The target was an adhesin from Xenorhabdus. Its binding site combined an exposed β-strand edge, the helical surface beside it and a few loop residues.

Target sequence: MKYILSLLMVGMLFFSGQSMSSTTCNSGNTPTGVVKSYGLDSSGRYTQIHFTANDGADFPQLTNKTYPINTDSGKAIDKIVMLAYISGNKITIYCQGGNQFASVKINH

Starting minibinder, 74 residues: MKVTVIIAYIDGEPYSFDTRIDSLETVKKRAKKFLEEEKKRQPKAELRFEFEDENGDKYVYYLENGEIVLEKLN

Here is the predicted structure of the unmutated complex.
């Protein structure tokens, strides 16, 4: 009895976590939400964020792979998401498919 | 003309970046909306709505004496 209840509680937590990581940023989607974390990908070349949309959809590794950080365009995108993260302002992401974006707007 | 990159600035800081391909007609409407709305919100702000076409030519929409002006940058 006790072990069955404990397994169900742990199982529910695992399902919730997996569900949060399954969302993709499909082309044509324009979610608005918050930047929960901000940084670079493991290569250090691309801006990467954890983004949670207003409807609860979660994008844990949304990456700008179009414009590396050492380009003017990459620097502009990085600045926009960094400012949104620091200020707490929401952003609108324009999805490019997979875990990718390259178009972004700060909301006031 | 096809527009390939749009960057809007408020006081020299990037505010939005858009790499979706668009027509000049739509880009002009978006520039007008940005300039008019942000001028009301921040009357003293310097506003620039920059865009690049498919040939790499760069342009800016901005306000001069309350009028929307288009200027080629290169």
């Amino acid at each position: 009895m006790k072990y069955i209840l404990s397994l169900l509680m742990v199982g529910m937590l695992f399902f919730s976590g997996q569900s949060m990581s399954s969302t993709t940023c499909n082309s044509g989607n324009t979610p608005t939400g918050v930047v929960k974390s901000y940084g670079l990908d493991s290569s250090g070349r691309y801006t990467q964020i954890h983004f949670t949309a207003n409807d609860g959809a979660d994008f844990p590794q949304l990456t700008n792979k179009t414009y590396p950080i050492n380009t003017d365009s990459g620097k502009a995108i990085d600045k926009i998401v960094m400012l949104a993260y620091i200020s707490g302002n929401k952003i609108t992401i324009y999805c490019q498919g997979g875990n990718q974006f390259a178009s972004v707007k700060i909301n006031h | 003309m096809k527009v390939t990159v749009i960057i809007a600035y408020i006081d020299g800081e990037p505010y939005s970046f858009d790499t979706r391909i668009d027509s000049l007609e739509t880009v002009k409407k978006r520039a007008k909306k940005f300039l008019e709305e942000e001028k009301k919100r921040q009357p003293k702000a310097e506003l620039r709505f920059e865009f690049e076409d498919e040939n790499g030519d760069k342009y800016v929409y901005y306000l001069e004496n309350g009028e929307i002006v288009l200027e080629k940058l290169n």

All structures and binding effects described here were computed with a model, not measured. In the starting complex, the binder's second strand paired with the target through backbone hydrogen bonds from binder Y15 to target I106 and from binder F17 to target V104. Each candidate was made from the current lead, the best design up to that point, and compared with it.

## Candidate 1: positions 13 and 17

With E to Y at position 13 and F to H at position 17, predicted affinity fell. On the binder's second strand, E13 had formed a salt bridge with target K79, while F17 had rested against target Y67, S73 and I77. The candidate could not be placed reliably. Either the lost charge or the more polar ring may have been responsible.

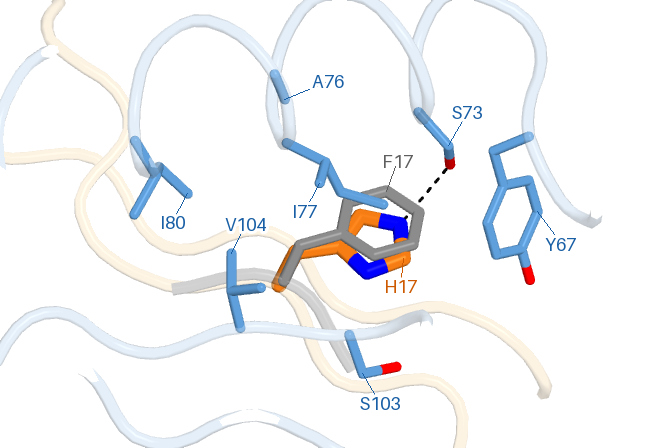
F to H at position 17 near target Y67, S73 and I77, with the old side chain gray, the new one orange and target residues blue. Dashes in these pictures mark polar contacts in a single prediction; the description keeps to bonds found in a majority of the models.

## Candidate 2: positions 15 and 16

Y to D at position 15 and S to Y at position 16 greatly improved the modelled interface, and this candidate became the current lead. Binder D15 kept the backbone bond to target I106, gave up the tyrosine's packing against target K105 and I106, and hydrogen-bonded to target H108. Binder Y16 lay against target K105 as the serine had, presumably covering more of the lysine's long chain. Binder T19 and R20 lost some packing. This comparison alone could not divide the credit.

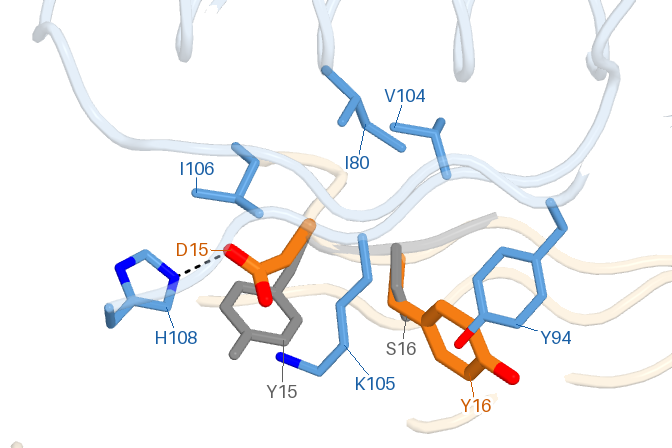
Y to D at position 15 and S to Y at position 16, with target K105, I106 and H108.

## Candidate 3: positions 5 and 18

Combining V to M at position 5 with D to S at position 18 was predicted to diminish binding sharply. V5, on the binder's first strand, had only grazed target Y67 and S73, whereas D18, on the second, had hydrogen-bonded to target S103. No dependable complex emerged, and the effects of added bulk and lost charge could not be separated.

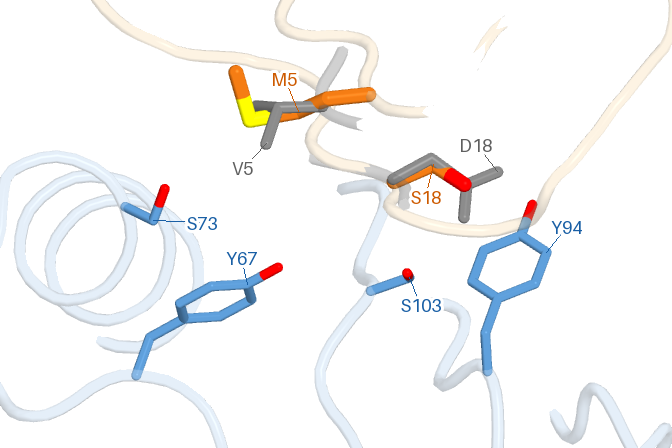
V to M at position 5 and D to S at position 18, with target Y67, S73 and S103.

## Candidate 4: positions 16 and 20

The candidate with Y to S at position 16 and R to N at position 20 came out far behind in the prediction. It removed the ring beside target K105 and shortened a binder loop residue that had brushed target Q96. Its placement was uncertain, and either substitution could have done the damage.

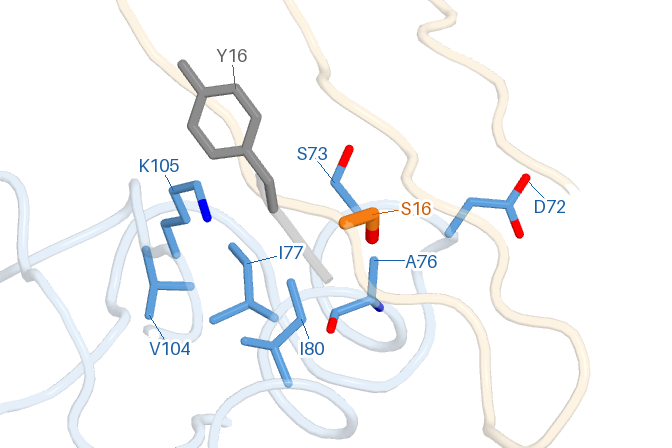
Y to S at position 16, overlaid on the earlier design's pose, with target V104 and K105.

## Candidate 5: position 17

F to Y at position 17 made predicted affinity fall steeply. The phenylalanine had nestled among target Y67, S73, I77 and A102. Adding just a hydroxyl left no trustworthy binding arrangement, suggesting that this pocket lacked either room or a partner for a polar group.

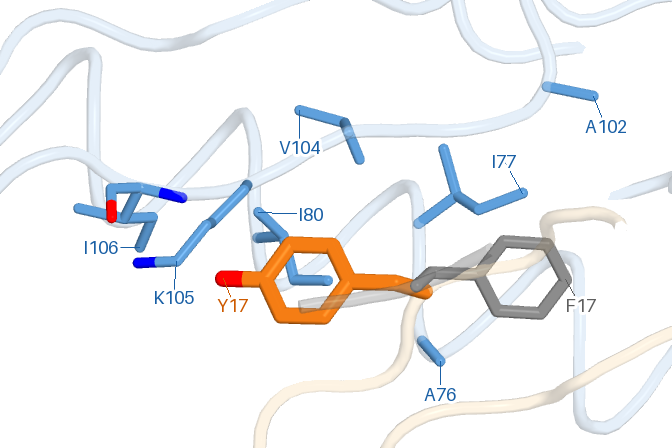
F to Y at position 17, overlaid on the earlier design's pose, with target I77, A102 and V104.

## Candidate 6: position 14

After P to F at position 14, the modelled interface deteriorated badly. The proline, on the binder's second strand, had fitted against A76, K79 and I80 of the target helix. The candidate had no reliable placement, but a compact, rigid ring plausibly suited that surface better than a projecting aromatic one.

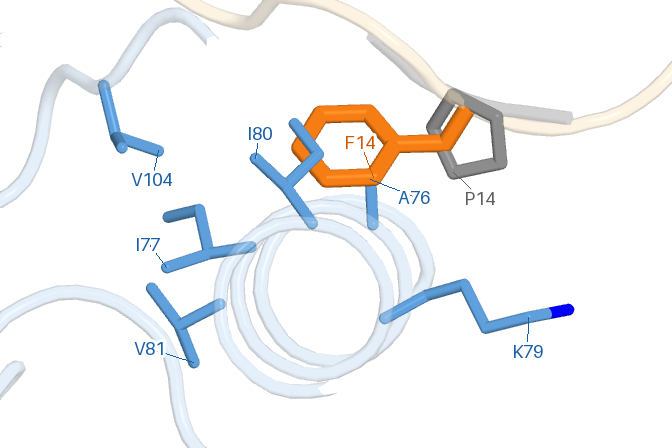
P to F at position 14, superimposed on the earlier design's pose, with target A76, K79 and I80.

## Candidate 7: position 38

E to R at position 38 caused a large decrease in predicted affinity. The glutamate, in the binder's first helix, had made only glancing contact with target H108, and the arginine version could not be positioned with confidence. Charge reversal may have mattered, but so faint a contact did not explain the size of the loss.

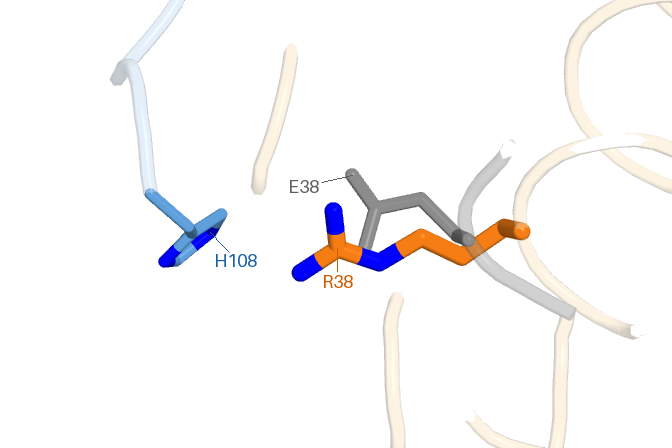
E to R at position 38, with target H108.

## Candidate 8: position 18

D to N at position 18 was predicted to diminish binding severely. The aspartate had leaned against target S103 and hydrogen-bonded to it. Asparagine offered a similar size and could still form hydrogen bonds, yet gave no dependable complex, which hinted that the carboxylate itself mattered.

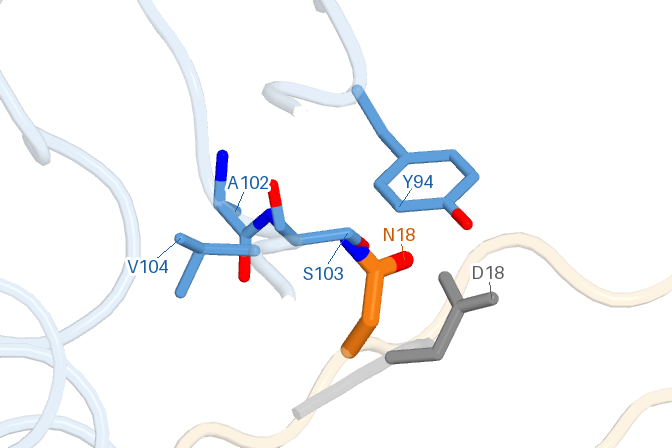
D to N at position 18, overlaid on the earlier design's pose, with target Y94 and S103.

## Candidate 9: position 17

With F to W at position 17, the candidate came out far behind in the prediction. Its binding geometry was unresolved, but the indole may have been too large for the space by target Y67, S73 and I77. Together with the tyrosine and histidine candidates, this pointed to a pocket suited to a plain phenyl ring.

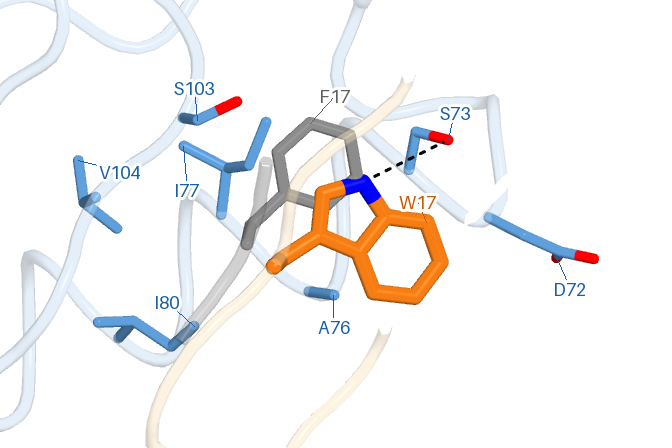
F to W at position 17, with target S73, I77 and V104.

## Candidate 10: position 15

Predicted affinity decreased with D to N at position 15. The asparagine kept the backbone bond to target I106 and the hydrogen bond to target H108, but no longer packed against that histidine. Losing a negative charge near target K105 and H108 may also have contributed.

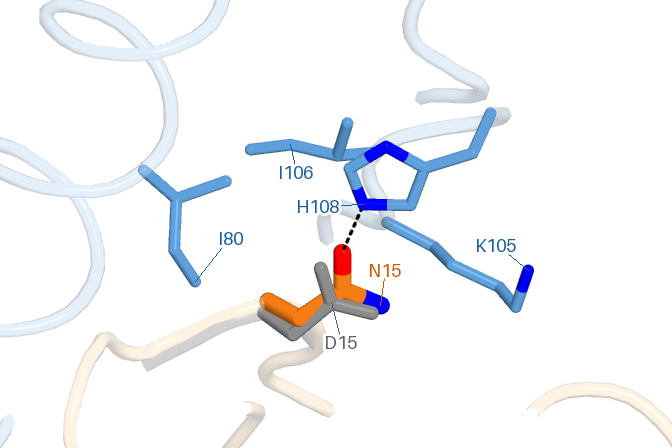
D to N at position 15, with target K105, I106 and H108.

## Candidate 11: position 20

R to L at position 20 made the modelled interface deteriorate markedly. The arginine had just reached target Q96, and the leucine instead skimmed target Y94 and S103. These light contacts did not account for the drop. The result did show that position 20 was sensitive by itself, so candidate 4 could not be blamed simply on losing binder Y16.

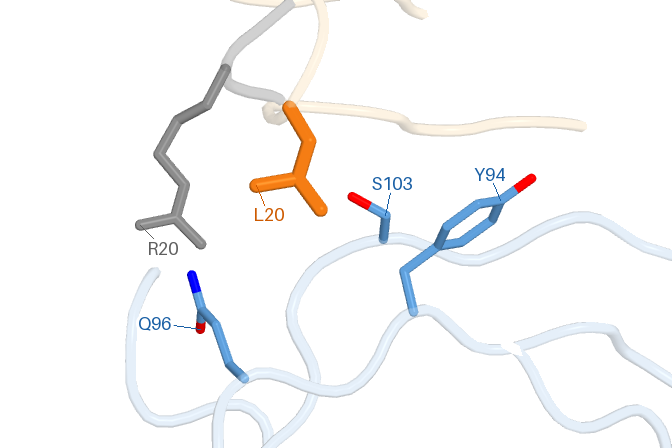
R to L at position 20, with target Y94, Q96 and S103.

## Candidate 12: position 18

On substituting D to F at position 18, predicted affinity fell a long way. A phenyl ring could supply neither the aspartate's charge nor its hydrogen bond to target S103, and no convincing complex formed. Hydrophobic bulk appeared to be a poor replacement for the small acid.

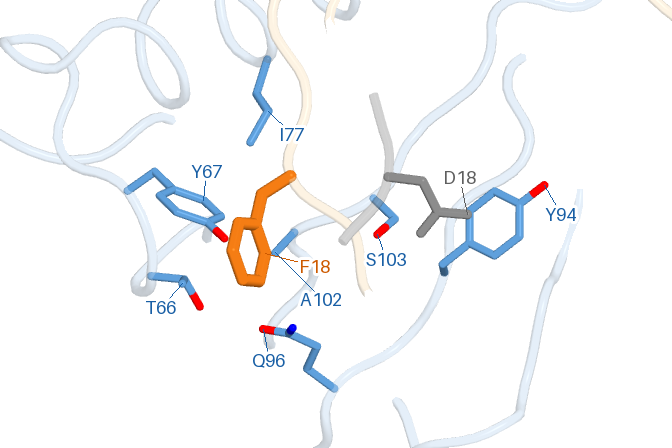
D to F at position 18, superimposed on the earlier design's pose, with target Y94, A102 and S103.

## Candidate 13: position 22

D to Y at position 22 was predicted to boost binding and joined D15 and Y16 in the current lead. Neither residue at this binder loop position made lasting contact with the target. Elsewhere, binder I10 gained packing with target H108 and binder T19 with target Y67 and A102, while binder I7 lost its contact with target A76. The benefit was probably indirect, perhaps through the shape of the loop.

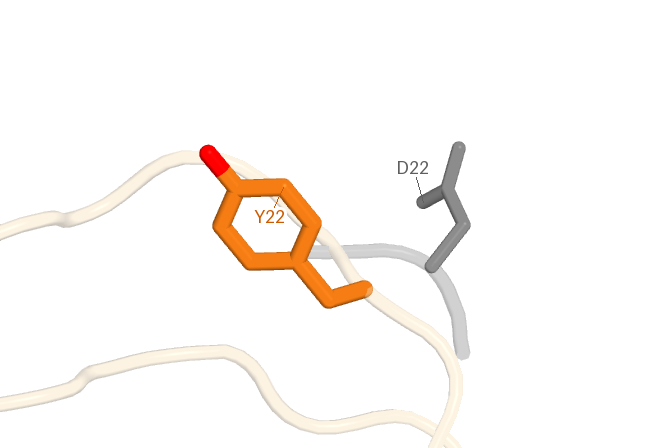
D to Y at position 22, with no target residue near enough to be shown.

## Candidate 14: position 15

D to G at position 15 left the candidate far behind in the prediction. The backbone bond to target I106 survived, but the side-chain contacts with target H108 vanished. Binder R41 also lost its hydrogen bond to that histidine, and binder T19 its packing with target A102. Glycine's flexibility may have loosened the strand as well.

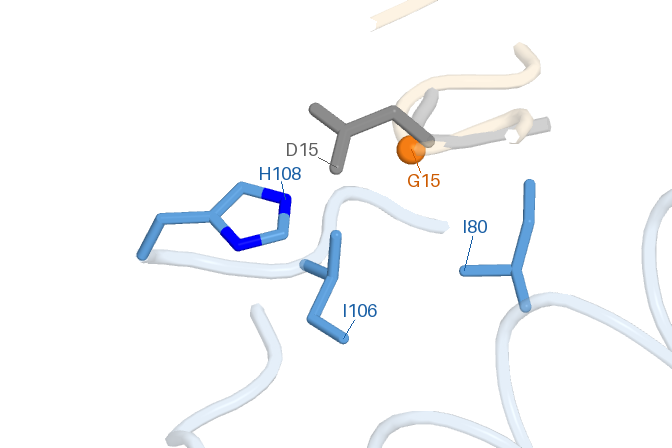
D to G at position 15, with target I80, I106 and H108.

## Candidate 15: position 18

Predicted affinity decreased sharply with D to Y at position 18. The tyrosine settled against target Y94 and S103 without the hydrogen bond to the serine, and binder I10 lost its packing with target H108. Every replacement tried here had removed the negative charge, and the added aromatic contact apparently could not compensate.

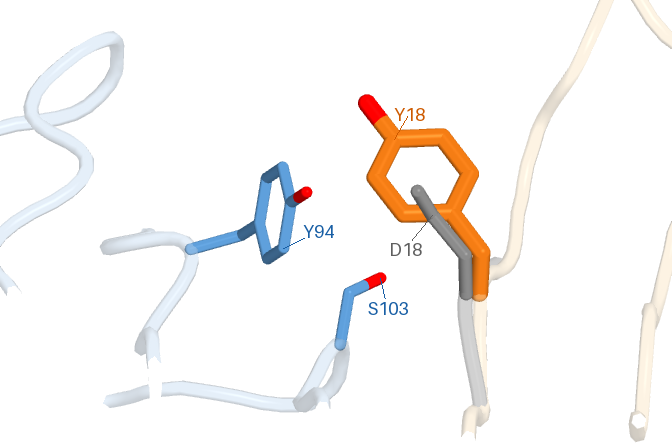
D to Y at position 18, with target Y94 and S103.

## Candidate 16: position 15

D to Y at position 15 restored the starting residue, and the modelled interface deteriorated. The ring spread over target K105, I106 and H108 but made no hydrogen bond to the histidine. Binder D18 and T19 lost their hydrogen bonds to target S103 as the loop gained contacts with target A102. Since binder Y16 was retained, this suggested that the aspartate had supplied at least part of candidate 2's gain.

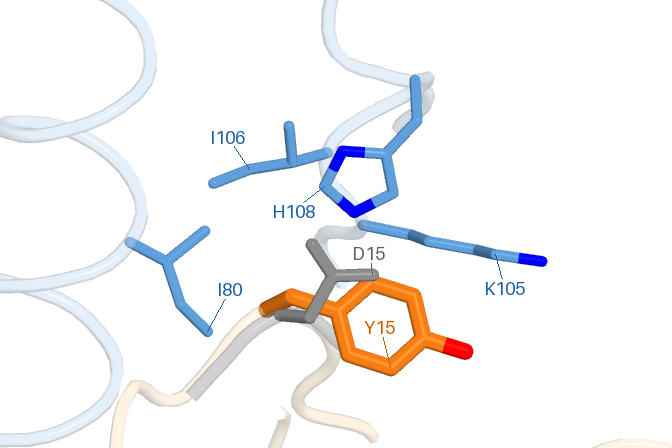
D to Y at position 15, with target K105, I106 and H108.

## Candidate 17: position 38

E to P at position 38 was predicted to diminish binding. The faint contact with target H108 disappeared, as did binder I10's packing there and the hydrogen bonds from binder D18 and T19 to target S103. New contacts with target A76, L83 and A102 did not make up the difference. Proline may have distorted the helix, although both substitutions at this position also removed an acid.

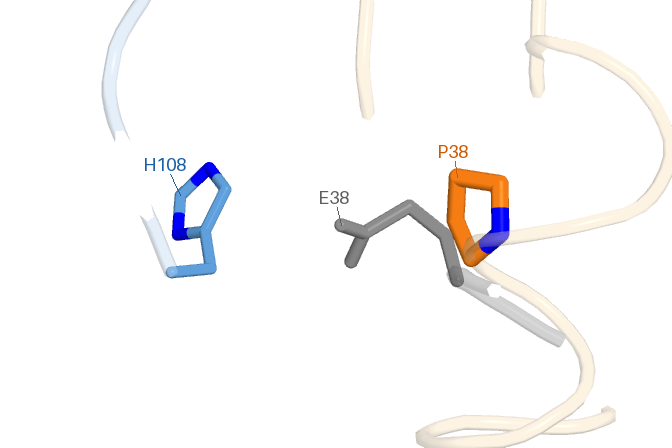
E to P at position 38, with target H108.

## Candidate 18: position 19

With T to S at position 19, predicted affinity rose substantially, and the candidate became the current lead. The serine stayed against target Y67 but exchanged the threonine's hydrogen bonds with target Y67 and S103 for backbone and side-chain bonds to the backbone of target A102. Dropping the methyl group may have let the loop extend the strand pairing.

Binder D15 also gained a salt bridge with target K105, and binder I7 and R20 met target A76 and A102, respectively. The gain came despite binder E13 losing its salt bridge, D18 its hydrogen bond and I10 its packing.

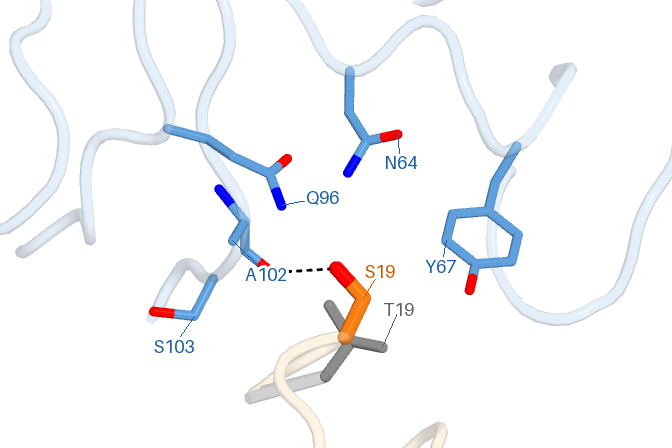
T to S at position 19, with target Y67, A102 and S103.

## Candidate 19: position 7

I to V at position 7 left predicted affinity essentially unchanged, so the current lead kept its isoleucine. Both side chains reached target A76 from the binder's first strand, suggesting that the extra carbon added little.

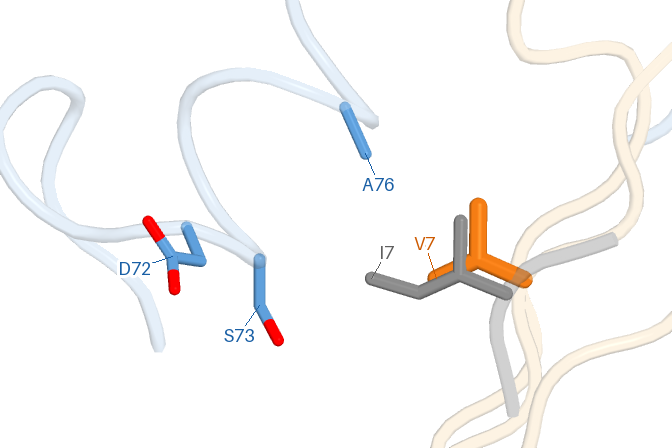
I to V at position 7, with target D72, S73 and A76.

## The best design and what the predictions favored

Candidate 18 was the best overall and came out far ahead of the start in the prediction. It carried Y to D at position 15, S to Y at position 16, T to S at position 19 and D to Y at position 22, and its interface was modelled with confidence.

Final sequence: MKVTVIIAYIDGEPDYFDSRIYSLETVKKRAKKFLEEEKKRQPKAELRFEFEDENGDKYVYYLENGEIVLEKLN

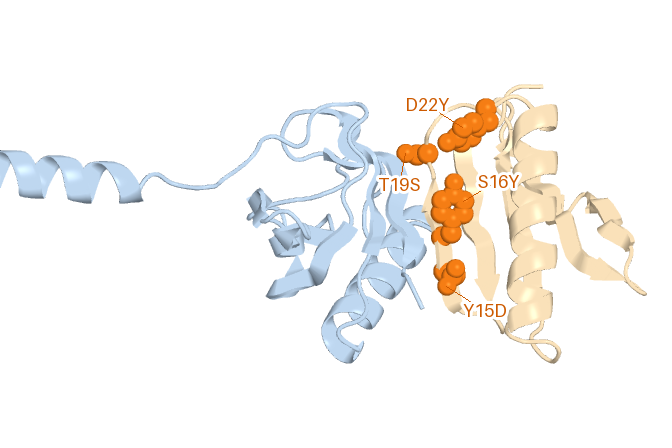
The whole final complex, with the target pale blue, the binder pale orange and side chains that differ from the start as orange spheres.

The predictions favored a binder strand and loop paired along the target's edge, with binder positions 15, 17 and 19 bonded to the backbone of target I106, V104 and A102. Toward the target helix, they favored compact proline at binder position 14 and phenylalanine at 17. They preferred aspartate at 15, beside target K105 and H108, and serine at 19. Aspartate at 18 also beat every alternative tried, although its hydrogen bond was absent from the best design and so was unlikely to be the whole reason.

Around that core, the predictions supported keeping binder R20, Y22 and E38, for reasons the direct contacts left unclear. Binder Y16 covered target K105 but was never changed alone, and the final salt bridge from binder K58 to target D72 went untested. Either isoleucine or valine served at binder position 7.

The binder substitutions to avoid, by these predictions, were a bulky aromatic at 14, glycine at 15, larger or more polar rings at 17, leucine at 20, and loss of the acids at 15, 18 or 38, even where a larger side chain touched more of the target.